# Reading a Nanobody Interface, One Mutant at a Time

The target is the ascorbate-specific PTS system EIIA component from Coriobacteriia, and the binder is a nanobody; each chain is numbered sequentially.

Target sequence: MLKDLLTTDLVSIGAHAEDWREAVRVAGGLLERAGKCDSSYTDAMIASVEKFGPYMVLEEGIAMPHAQSDGNVSEPGICVVTLAEPVKFGHEEFDPVRVLIGICAPDPKAHLAALSELSVIFECEDVVDRLCACKSAEEVLATIEALL

Starting nanobody: QVQLQESGGGLVQAGGSLRLSCAASERTFRAPLIGWFRQGPGKEREFAAAITWNGDLTYYADSVKGRFTISRDNDKNTVYLQMNSLKPDDTAVYYCAAMLLFYEDQVGRPEEYLYWGQGTQVTVSS

Structure prediction before any mutation:
Amino acid sequence: MLKDLLTTDLVSIGAHAEDWREAVRVAGGLLERAGKCDSSYTDAMIASVEKFGPYMVLEEGIAMPHAQSDGNVSEPGICVVTLAEPVKFGHEEFDPVRVLIGICAPDPKAHLAALSELSVIFECEDVVDRLCACKSAEEVLATIEALL
Amino acid sequence: QVQLQESGGGLVQAGGSLRLSCAASERTFRAPLIGWFRQGPGKEREFAAAITWNGDLTYYADSVKGRFTISRDNDKNTVYLQMNSLKPDDTAVYYCAAMLLFYEDQVGRPEEYLYWGQGTQVTVSS
């Protein structure tokens, strides 16, 4: 469940990033500081985009950075980053990105329930605008709860 | 709203061919990976083939390599499974599915796919 994974320390509002690599590091940094993974997982998320392209840009303005864990993720984690300025990931249809939802899990099935809830949120047409209008981590959590 | 809808199943003689279609909603067609699974009588659902969002990578189960070809048509938001040299063991309900998180080594795991179609029956007679 998203509410069990997403806490105020896993939200960054108005983050600055010059490119998609910096944006992914902001998301990875939240997960690292919360003790969910180490920096090698963040490196893996960047490497995955370099290898496979911007497959994680799933909706207009939303990217969901994730990677295969390899002993570098201790707990399931989800973070939310709103960007001060939009960032291009190279996706032909859905760029630029304004929101990142970073995801880690020690085992892929550890996040299935939360992923199901995220898919509901992505069906909301104004979700990016609503999240980017939030002025606090508490507002982000409340916005997400209201969409579920 | 229907996310994925299969069509093109039917009855075919061994050695014959069928082409399955998976029509996707605009959102679901952009998923990182869309694939086909199949479930034979009394069997578990098993992986057949998958294709990435941009078409650059395809994946096949060993049992179908060389006989099945997965492709996508971006103008129609449709993924196809061309099945040639069909065998009675290919008899199954074929499901289209979409993966929201892409883990390359997990493409064969049905539990990693979030959206599923209703299935289309393929029956191969001897």
């Amino acid at each position: 469940m998203l509410k069990d994974l997403l806490t105020t320390d896993l939200v960054s509002i108005g983050a600055h990033a010059e490119d998609w690599r910096e944006a992914v590091r902001v998301a990875g940094g939240l997960l690292e500081r919360a003790g969910k993974c180490d920096s090698s997982y963040t490196d893996a998320m960047i490497a995955s985009v370099e290898k496979f392209g911007p497959y994680m840009v799933l909706e207009e303005g939303i990217a969901m950075p994730h990677a295969q864990s390899d002993g570098n993720v201790s707990e399931p984690g989800i973070c939310v980053v709103t960007l001060a300025e939009p960032v291009k990931f190279g996706h032909e249809e859905f760029d630029p990105v304004r929101v990142l939802i970073g995801i880690c899990a020690p085992d892929p099935k550890a996040h299935l329930a939360a992923l199901s809830e995220l898919s509901v949120i992505f069906e909301c047409e104004d979700v990016v605008d609503r999240l980017c209008a939030c002025k606090s981590a508490e507002e982000v959590l409340a916005t997400i709860e209201a969409l579920l | 709203q229907v996310q994925l809808q299969e069509s093109g199943g039917g009855l075919v003689q061994a050695g014959g061919s069928l082409r399955l279609s998976c029509a996707a909603s605009e959102r679901t067609f952009r998923a990182p990976l869309i694939g086909w699974f199949r479930q034979g009588p009394g069997k578990e659902r098993e992986f057949a083939a998958a294709i990435t969002w941009n078409g650059d990578l395809t994946y096949y189960a060993d049992s179908v390599k060389g006989r099945f070809t997965i492709s996508r048509d971006n103008d129609k938001n449709t993924v196809y499974l061309q099945m040639n040299s069909l065998k009675p063991d290919d008899t199954a309900v074929y499901y289209c599915a979409a993966m929201l998180l892409f883990y390359e080594d997990q493409v064969g795991r049905p539990e990693e796919y979030l959206y599923w179609g209703q299935g289309t029956q393929v029956t191969v007679s001897s």

Structures and outcomes alike are computed, not measured: each effect comes from comparing how a structure prediction model rates the interfaces.

## Pro32Trp/Leu100Met/Phe102Glu

Would the Pro32Trp/Leu100Met/Phe102Glu mutant be a stronger or a weaker candidate for binding the target? In the starting design, Pro32 in CDR1 packs against the target's Tyr55 and Leu58. In CDR3, Leu100 meets Leu58 and Leu115, while Phe102 lies on Phe52 and Tyr55 and its backbone hydrogen-bonds to His66.

Much weaker, the prediction says, so the starting design remains the running best. The model cannot place the new side chains reliably, so contacts explain little. One plausible inference is that a charged Glu102 suits the aromatic pair Phe52 and Tyr55 poorly.

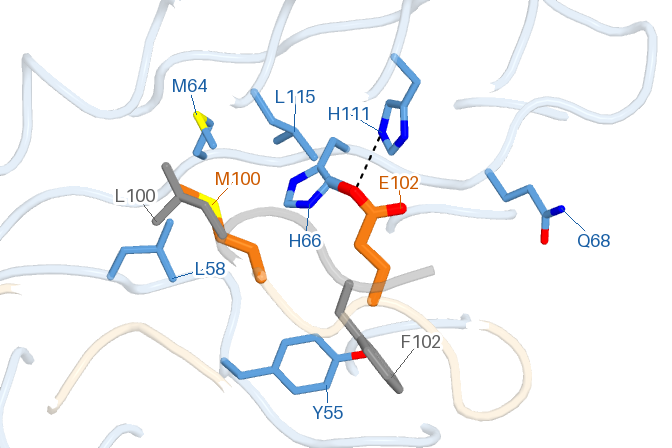
Close-up of Leu100Met and Phe102Glu, with old side chains gray, new ones orange, and the target's Tyr55, Leu58, Met64, His66, Gln68, His111 and Leu115 blue. These views use one predicted model apiece and draw its polar contacts as dashes; the discussion ignores those that don't recur across predictions.

## Thr28Ser/Pro32Leu/Leu101Phe

Does Thr28Ser/Pro32Leu/Leu101Phe affect how the binder binds the target? Thr28, in CDR1, has no lasting contact with the target. Pro32 still packs on Tyr55 and Leu58, and CDR3's Leu101 sits among the target's His66, Ile103, His111 and Leu115.

It seems to: predicted binding weakens, and the running best stands. Leu32 loses Pro32's contacts, while Phe101 keeps most of Leu101's and adds Pro108. The whole binder also shifts, costing Arg30 its salt bridge to Glu93. The loss probably reflects that shift, but no single mutation can be blamed.

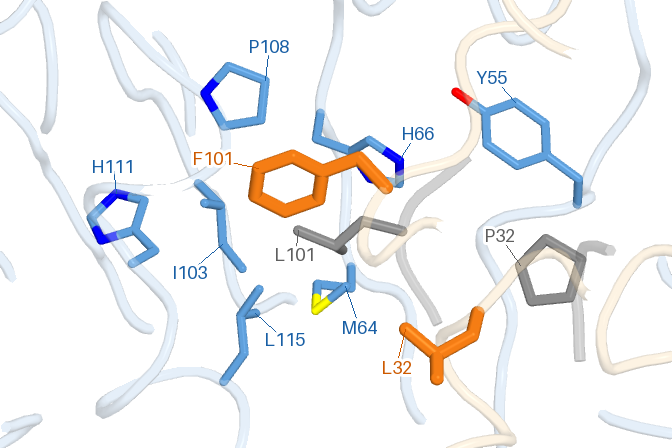
Close-up of Pro32Leu and Leu101Phe, drawn with the target's Tyr55, Met64, His66, Ile103, Pro108, His111 and Leu115.

## Leu101Phe/Phe102Leu/Gln106Tyr

How should we classify the effect of Leu101Phe/Phe102Leu/Gln106Tyr on binding: increased, decreased or unchanged? All three positions are in CDR3. Leu101 and Phe102 make the contacts already described, and Gln106 only grazes the target's Pro108.

Increased, by prediction, and this mutant becomes the running best. Phe101 now also reaches Met64, Leu102 keeps every contact Phe102 had, and Tyr106 packs properly on Pro108. The backbones of Glu104 and Asp105 gain hydrogen bonds to Gln68. The added nonpolar and aromatic contact probably helps, though the three mutations arrive together.

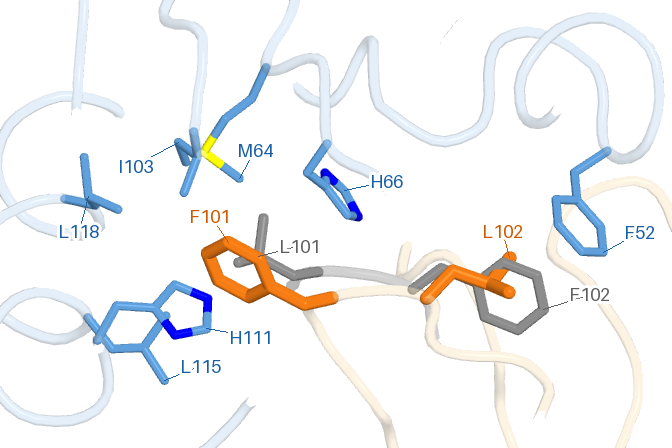
Close-up of Leu101Phe and Phe102Leu, drawn with the target's Phe52, Met64, His66, Ile103, His111, Leu115 and Leu118.

## Glu104Trp/Glu112Asp

Would the Glu104Trp/Glu112Asp mutant be a stronger or a weaker candidate? In CDR3, Glu104 forms a salt bridge with the target's Lys51, packs on Phe52, and hydrogen-bonds to Gln68 through its backbone. Glu112 packs on Pro108.

Much weaker, it is predicted, so the running best is kept. Trp104 merely brushes Phe52 and Gln68, and Asp112 has only a light touch on Pro108. The likeliest reason is the lost charge pairing: tryptophan cannot neutralize Lys51.

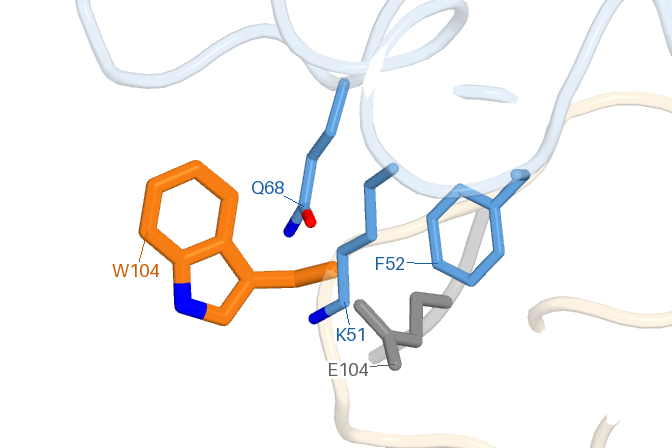
Close-up of Glu104Trp, drawn with the target's Lys51, Phe52 and Gln68.

## Pro32Phe/Asp105His

Does Pro32Phe/Asp105His change how the binder binds? Pro32 packs on Tyr55 and Leu58. Asp105, in CDR3, holds the target's Gln68 by packing and by hydrogen bonds from both side chain and backbone.

It seems to: predicted binding weakens greatly, and the running best is unchanged. Phe32 finds no stable partner, and His105 packs on Gln68 without the hydrogen bonds. Losing those polar links may explain much of the drop, but Pro32Phe could share the blame.

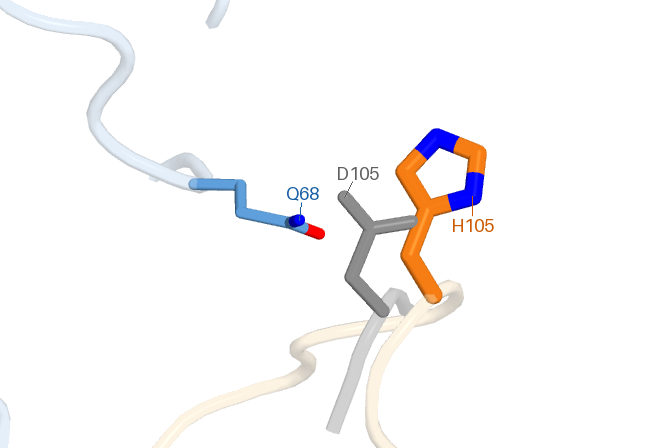
Close-up of Asp105His, drawn with the target's Gln68.

## Asn54Lys/Phe101Leu/Leu114Ala

Is the effect of Asn54Lys/Phe101Leu/Leu114Ala an increase, a decrease or no change? Asn54, in CDR2, lightly touches the target's Phe52. Phe101 fills a patch made by Met64, His66, Ile103, His111 and Leu115, and Leu114, late in CDR3, packs on Leu115.

A decrease, by prediction; the running best carries on. Leu101 gives up Met64, Ala114 no longer reaches the target, and Lys54 makes no steady contact. Less nonpolar contact is a reasonable inference, shared between positions 101 and 114.

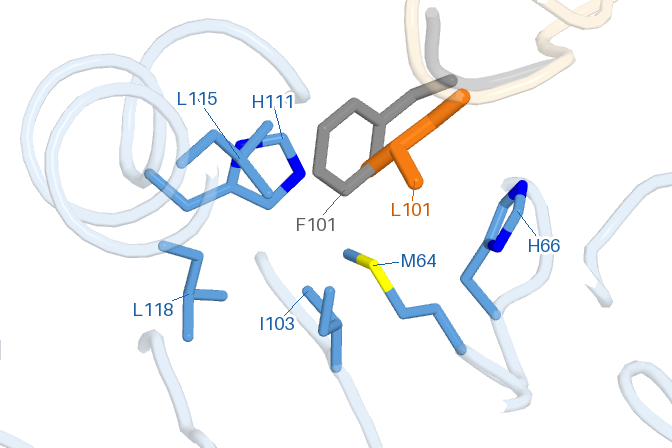
Close-up of Phe101Leu, drawn with the target's Met64, His66, Ile103, His111, Leu115 and Leu118.

## Asn54Ile/Glu104Trp/Asp105Thr

Would the Asn54Ile/Glu104Trp/Asp105Thr mutant be the stronger candidate, or the weaker? Asn54 touches Phe52 lightly, Glu104 pairs with Lys51, and Asp105 hydrogen-bonds to Gln68.

Far weaker, the model suggests, and the running best stays. None of the three new residues gets a trustworthy position, so there are no new contacts to read. The result does fit a need for the acid at 104, since Trp104 has now accompanied two large predicted losses.

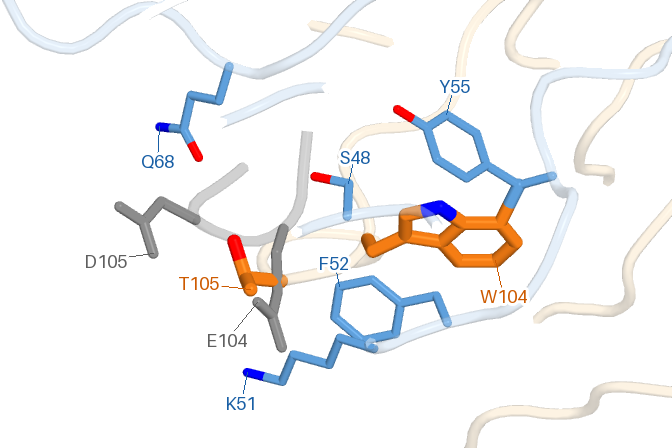
Close-up of Glu104Trp and Asp105Thr, drawn with the target's Ser48, Lys51, Phe52, Tyr55 and Gln68.

## Arg27Phe/Arg109Asp

Does Arg27Phe/Arg109Asp affect binding to the target? Arg27, in CDR1, forms a salt bridge with the target's Glu123. Arg109, in CDR3, has no steady contact.

It seems to: predicted binding improves, and this mutant is the new running best. Phe27 packs on Glu59, Phe122 and Glu123, while Asp109 still touches nothing steadily. Arg30 now hydrogen-bonds to the backbone of Leu58. Aromatic contact with Phe122 may contribute, but the pair leaves Phe27's share unknown.

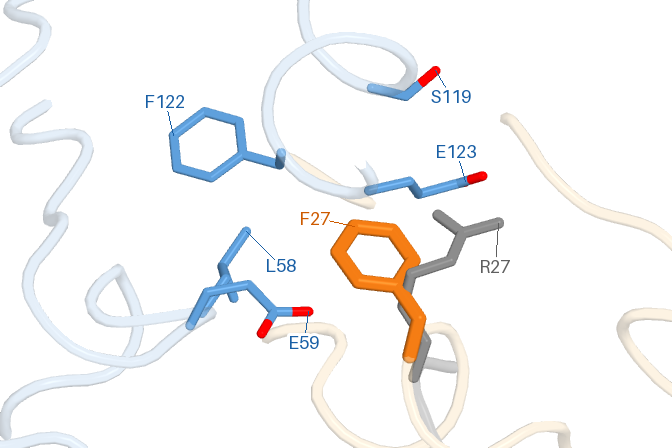
Close-up of Arg27Phe, drawn with the target's Leu58, Glu59, Ser119, Phe122 and Glu123.

## Arg30Leu/Tyr59Asp/Tyr115Asp

Increased, decreased or unchanged: which describes Arg30Leu/Tyr59Asp/Tyr115Asp? CDR1's Arg30 forms a salt bridge with the target's Glu59, hydrogen-bonds to Leu58's backbone, and packs on Leu58 and Phe94. Tyr59, in CDR2, brushes Phe52, and CDR3's Tyr115 hydrogen-bonds to Glu123.

Decreased, and heavily, in the prediction; the running best holds. Leu30 retains only Phe94, and neither aspartate makes steady contact. Leucine cannot pair with an acid, and Asp115 would put a negative charge near Glu123, so charge is the probable theme.

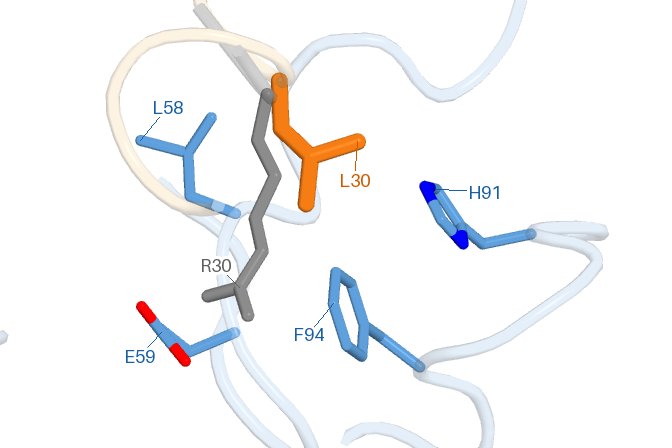
Close-up of Arg30Leu, drawn with the target's Leu58, Glu59, His91 and Phe94.

## Phe27Arg/Leu102Phe

Would restoring two starting residues, as Phe27Arg/Leu102Phe, give a stronger or a weaker candidate? Phe27 packs on Glu59, Phe122 and Glu123; Leu102 packs on Phe52 and Tyr55, with its backbone bonded to His66.

Weaker, by prediction, so the running best remains. Arg27 gains a salt bridge with Glu59 but leaves Phe122, and Arg30 switches its own salt bridge to Glu93. Phe102 repeats Leu102's contacts exactly. The contacts do not settle which reversal matters.

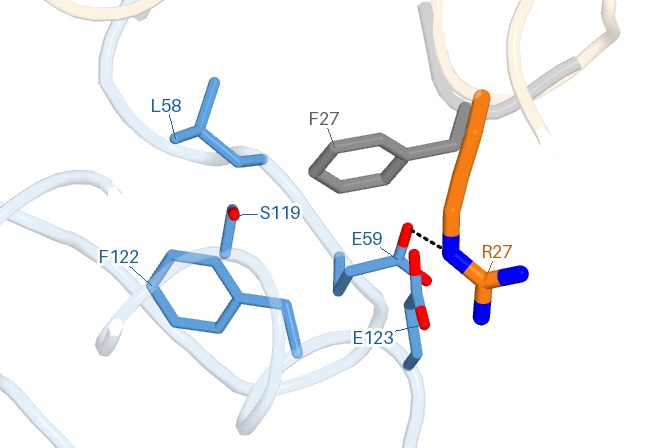
Close-up of Phe27Arg, drawn with the target's Leu58, Glu59, Ser119, Phe122 and Glu123.

## Pro32Arg/Thr52Ser/Tyr59Phe

Does Pro32Arg/Thr52Ser/Tyr59Phe alter binding? Pro32 packs on Tyr55 here, while CDR2's Thr52 and Tyr59 just reach Phe52.

It seems to: predicted binding weakens, and the running best is retained. Arg32 actually gains contact, packing on Tyr55 and Leu58 and hydrogen-bonding to Tyr55's backbone. Yet Ser52 and Phe59 lose their touch on Phe52, and the neighboring Arg30 and Trp53 each lose a side-chain hydrogen bond to the target's backbone. Those losses may outweigh the gain.

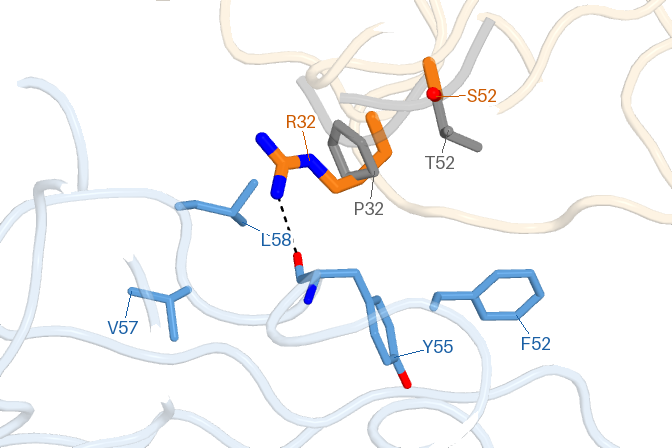
Close-up of Pro32Arg and Thr52Ser, drawn with the target's Phe52, Tyr55, Val57 and Leu58.

## Arg30Lys/Leu57Trp/Glu111Tyr

How does Arg30Lys/Leu57Trp/Glu111Tyr rate: increased, decreased or unchanged? Arg30 pairs with Glu59, Leu57 in CDR2 packs on Phe52, and Glu111 in CDR3 forms a salt bridge with the target's Lys109.

Essentially unchanged, the model predicts, so the running best is not replaced. Lys30 pairs with Glu93 instead, and Trp57 packs on both Lys51 and Phe52. Tyr111 gives up the Lys109 salt bridge. Lysine's positive charge probably lets it stand in for arginine.

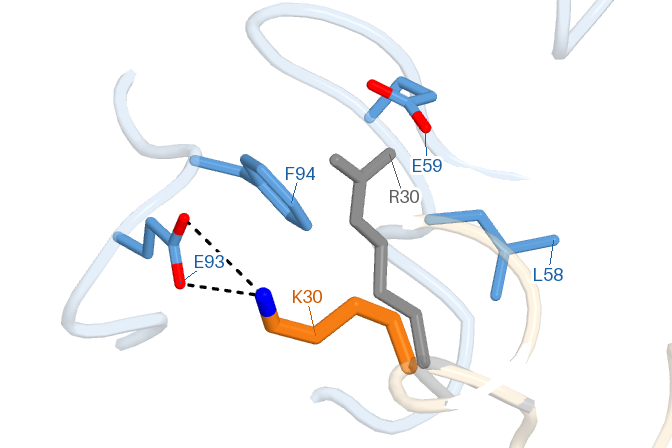
Close-up of Arg30Lys, drawn with the target's Leu58, Glu59, Glu93 and Phe94.

## Ala31Leu/Tyr103Leu

Would the Ala31Leu/Tyr103Leu mutant be a stronger or a weaker candidate? Ala31, in CDR1, makes no steady contact. Tyr103, in CDR3, packs on Ala67, Gln68, Pro108 and His111, and hydrogen-bonds to His111.

Neither; it is predicted to be about equivalent, and the running best stays. Leu31 gains Leu58, while Leu103 keeps only Gln68 and Pro108. A nonpolar gain may be balancing a loss at 103, but the pair cannot prove it.

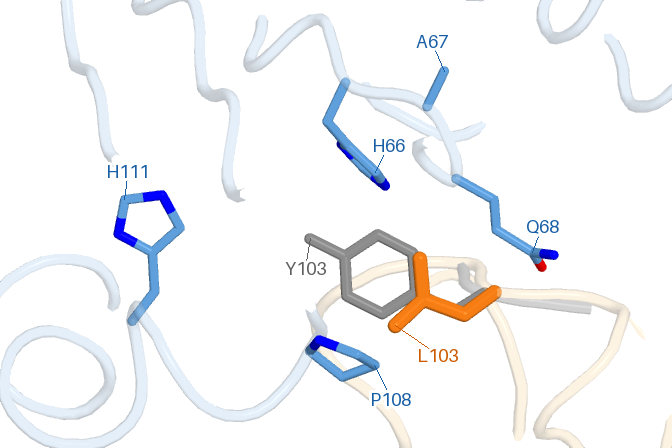
Close-up of Tyr103Leu, drawn with the target's His66, Ala67, Gln68, Pro108 and His111.

## Phe27Asn/Trp53Tyr/Phe101Val

Does Phe27Asn/Trp53Tyr/Phe101Val affect how the binder binds? Phe27 rests against Phe122 and two glutamates. Trp53, in CDR2, packs on Gly53, Pro54, Tyr55 and His91 and hydrogen-bonds to Phe52's backbone. Phe101 fills its nonpolar patch.

It doesn't appear to, in the prediction; the running best is kept. This is surprising, because all three lose contacts: Asn27 barely meets Glu59, Tyr53 keeps Pro54 and Tyr55, and Val101 keeps His66 and Leu115. The contacts do not explain the tie, which warns against treating any of these residues as indispensable.

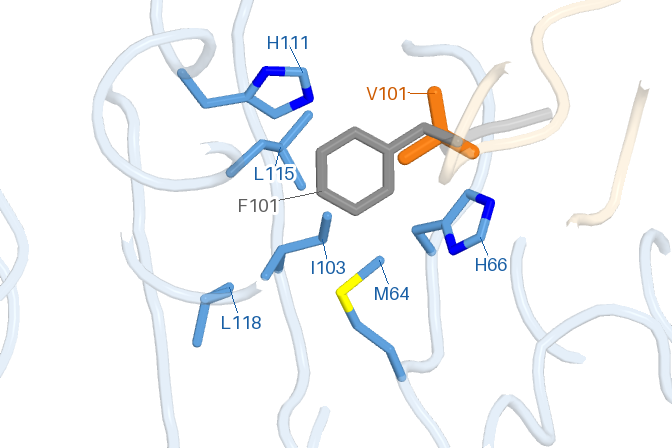
Close-up of Phe101Val, drawn with the target's Met64, His66, Ile103, His111, Leu115 and Leu118.

## Ala31Leu/Asp56Arg/Glu112Ala

Should Ala31Leu/Asp56Arg/Glu112Ala be classed as increased, decreased or unchanged? Ala31 and CDR2's Asp56 lack steady contacts, and Glu112 packs on Pro108.

Increased, by prediction, and this mutant becomes the running best. Leu31 packs on Leu58, Arg56 still has no steady contact, and Ala112 only skims Lys109 and Leu112. Nearby, Leu100 gains Met64 and Ser116. Extra nonpolar contact at Leu58 is a likely contributor, but not an isolated one.

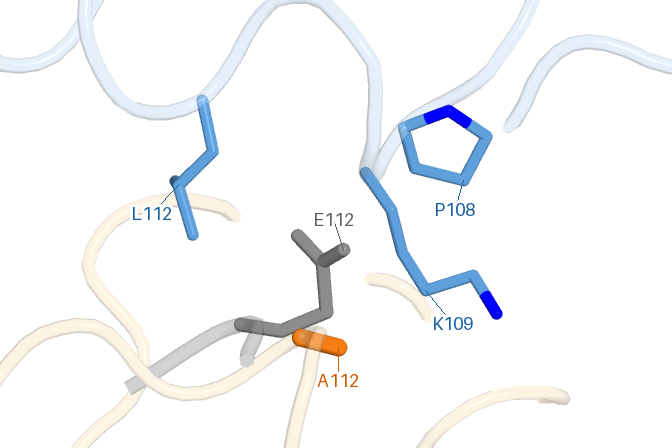
Close-up of Glu112Ala, drawn with the target's Pro108, Lys109 and Leu112.

## Leu100Arg/Phe101Leu/Leu102Phe

Would the Leu100Arg/Phe101Leu/Leu102Phe mutant be a stronger or a weaker candidate? Leu100 packs on Met64 and Ser116, Phe101 on Met64, His66, Ile103, Leu112 and Leu115, and Leu102 on Phe52 and Tyr55.

Much weaker, it is predicted, and the running best survives. Arg100 keeps Met64 alone, Leu101 loses Met64 and Leu112, and Phe102 again matches Leu102's contacts. A charged arginine is probably a poor fit beside Met64, though the three mutations are not separated.

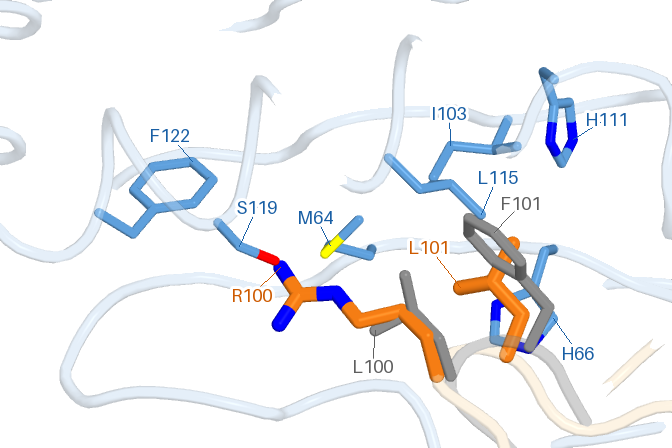
Close-up of Leu100Arg and Phe101Leu, drawn with the target's Met64, His66, Ile103, His111, Leu115, Ser119 and Phe122.

## Arg30Met/Leu100Gly/Tyr103Lys

Does Arg30Met/Leu100Gly/Tyr103Lys affect binding to the target? Arg30 pairs with Glu59 and bonds to Leu58's backbone, Leu100 packs on Met64 and Ser116, and Tyr103 packs on Ala67, Gln68 and Pro108.

It seems to: predicted binding weakens greatly, so the running best is again retained. Met30 keeps only Phe94, Gly100 offers just a backbone hydrogen bond to His66, and Lys103 scarcely meets Gln68. The binder shifts as well. Lost charge at 30 and lost nonpolar bulk at 100 are both plausible causes.

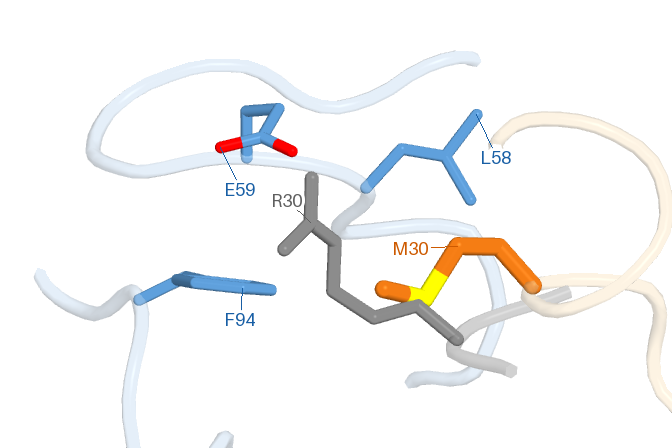
Close-up of Arg30Met, drawn with the target's Leu58, Glu59 and Phe94.

## The design that remains

The overall best is the Ala31Leu/Asp56Arg/Glu112Ala mutant, which also carries Leu101Phe/Phe102Leu/Gln106Tyr and Arg27Phe/Arg109Asp. It is predicted to be far better than the starting design.

Final nanobody: QVQLQESGGGLVQAGGSLRLSCAASEFTFRLPLIGWFRQGPGKEREFAAAITWNGRLTYYADSVKGRFTISRDNDKNTVYLQMNSLKPDDTAVYYCAAMLFLYEDYVGDPEAYLYWGQGTQVTVSS

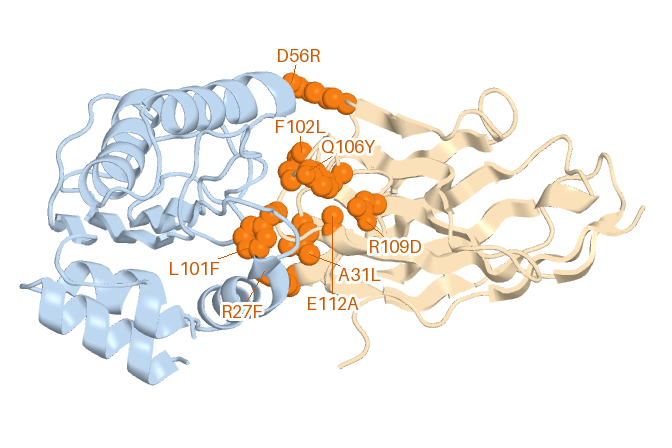
The whole final complex, with the target pale blue, the binder pale orange, and side chains that differ from the start shown as orange spheres.

## What does this target want from a binder?

The predictions favor a CDR3 that mixes nonpolar and acidic side chains. Positions 100 to 102 meet the target's nonpolar and aromatic surface, from Phe52 and Tyr55 to Met64 and Leu115. Leucine suits 100 and 102, and phenylalanine serves at 101, where valine is also tolerated in one combination. Charge at 100 or 102 is best avoided.

Keep Glu104 for Lys51 and Asp105 for Gln68: every mutant that alters either is predicted to be much weaker, though always with other changes present. Tyr106 adds contact at Pro108. At 103, leucine appears tolerable, while lysine appears only in a poor combination.

In CDR1, keep a positive charge at 30, near Glu59 and Glu93; leucine and methionine there accompany large predicted losses. Leu31 is promising against Leu58. Pro32 is the cautious choice, since all four replacements occur in weaker mutants, though never alone. Phe27 is favored but not proven essential. In CDR2, an aromatic residue at 53 and a nonpolar one at 57 suit the surface around Phe52 and Tyr55.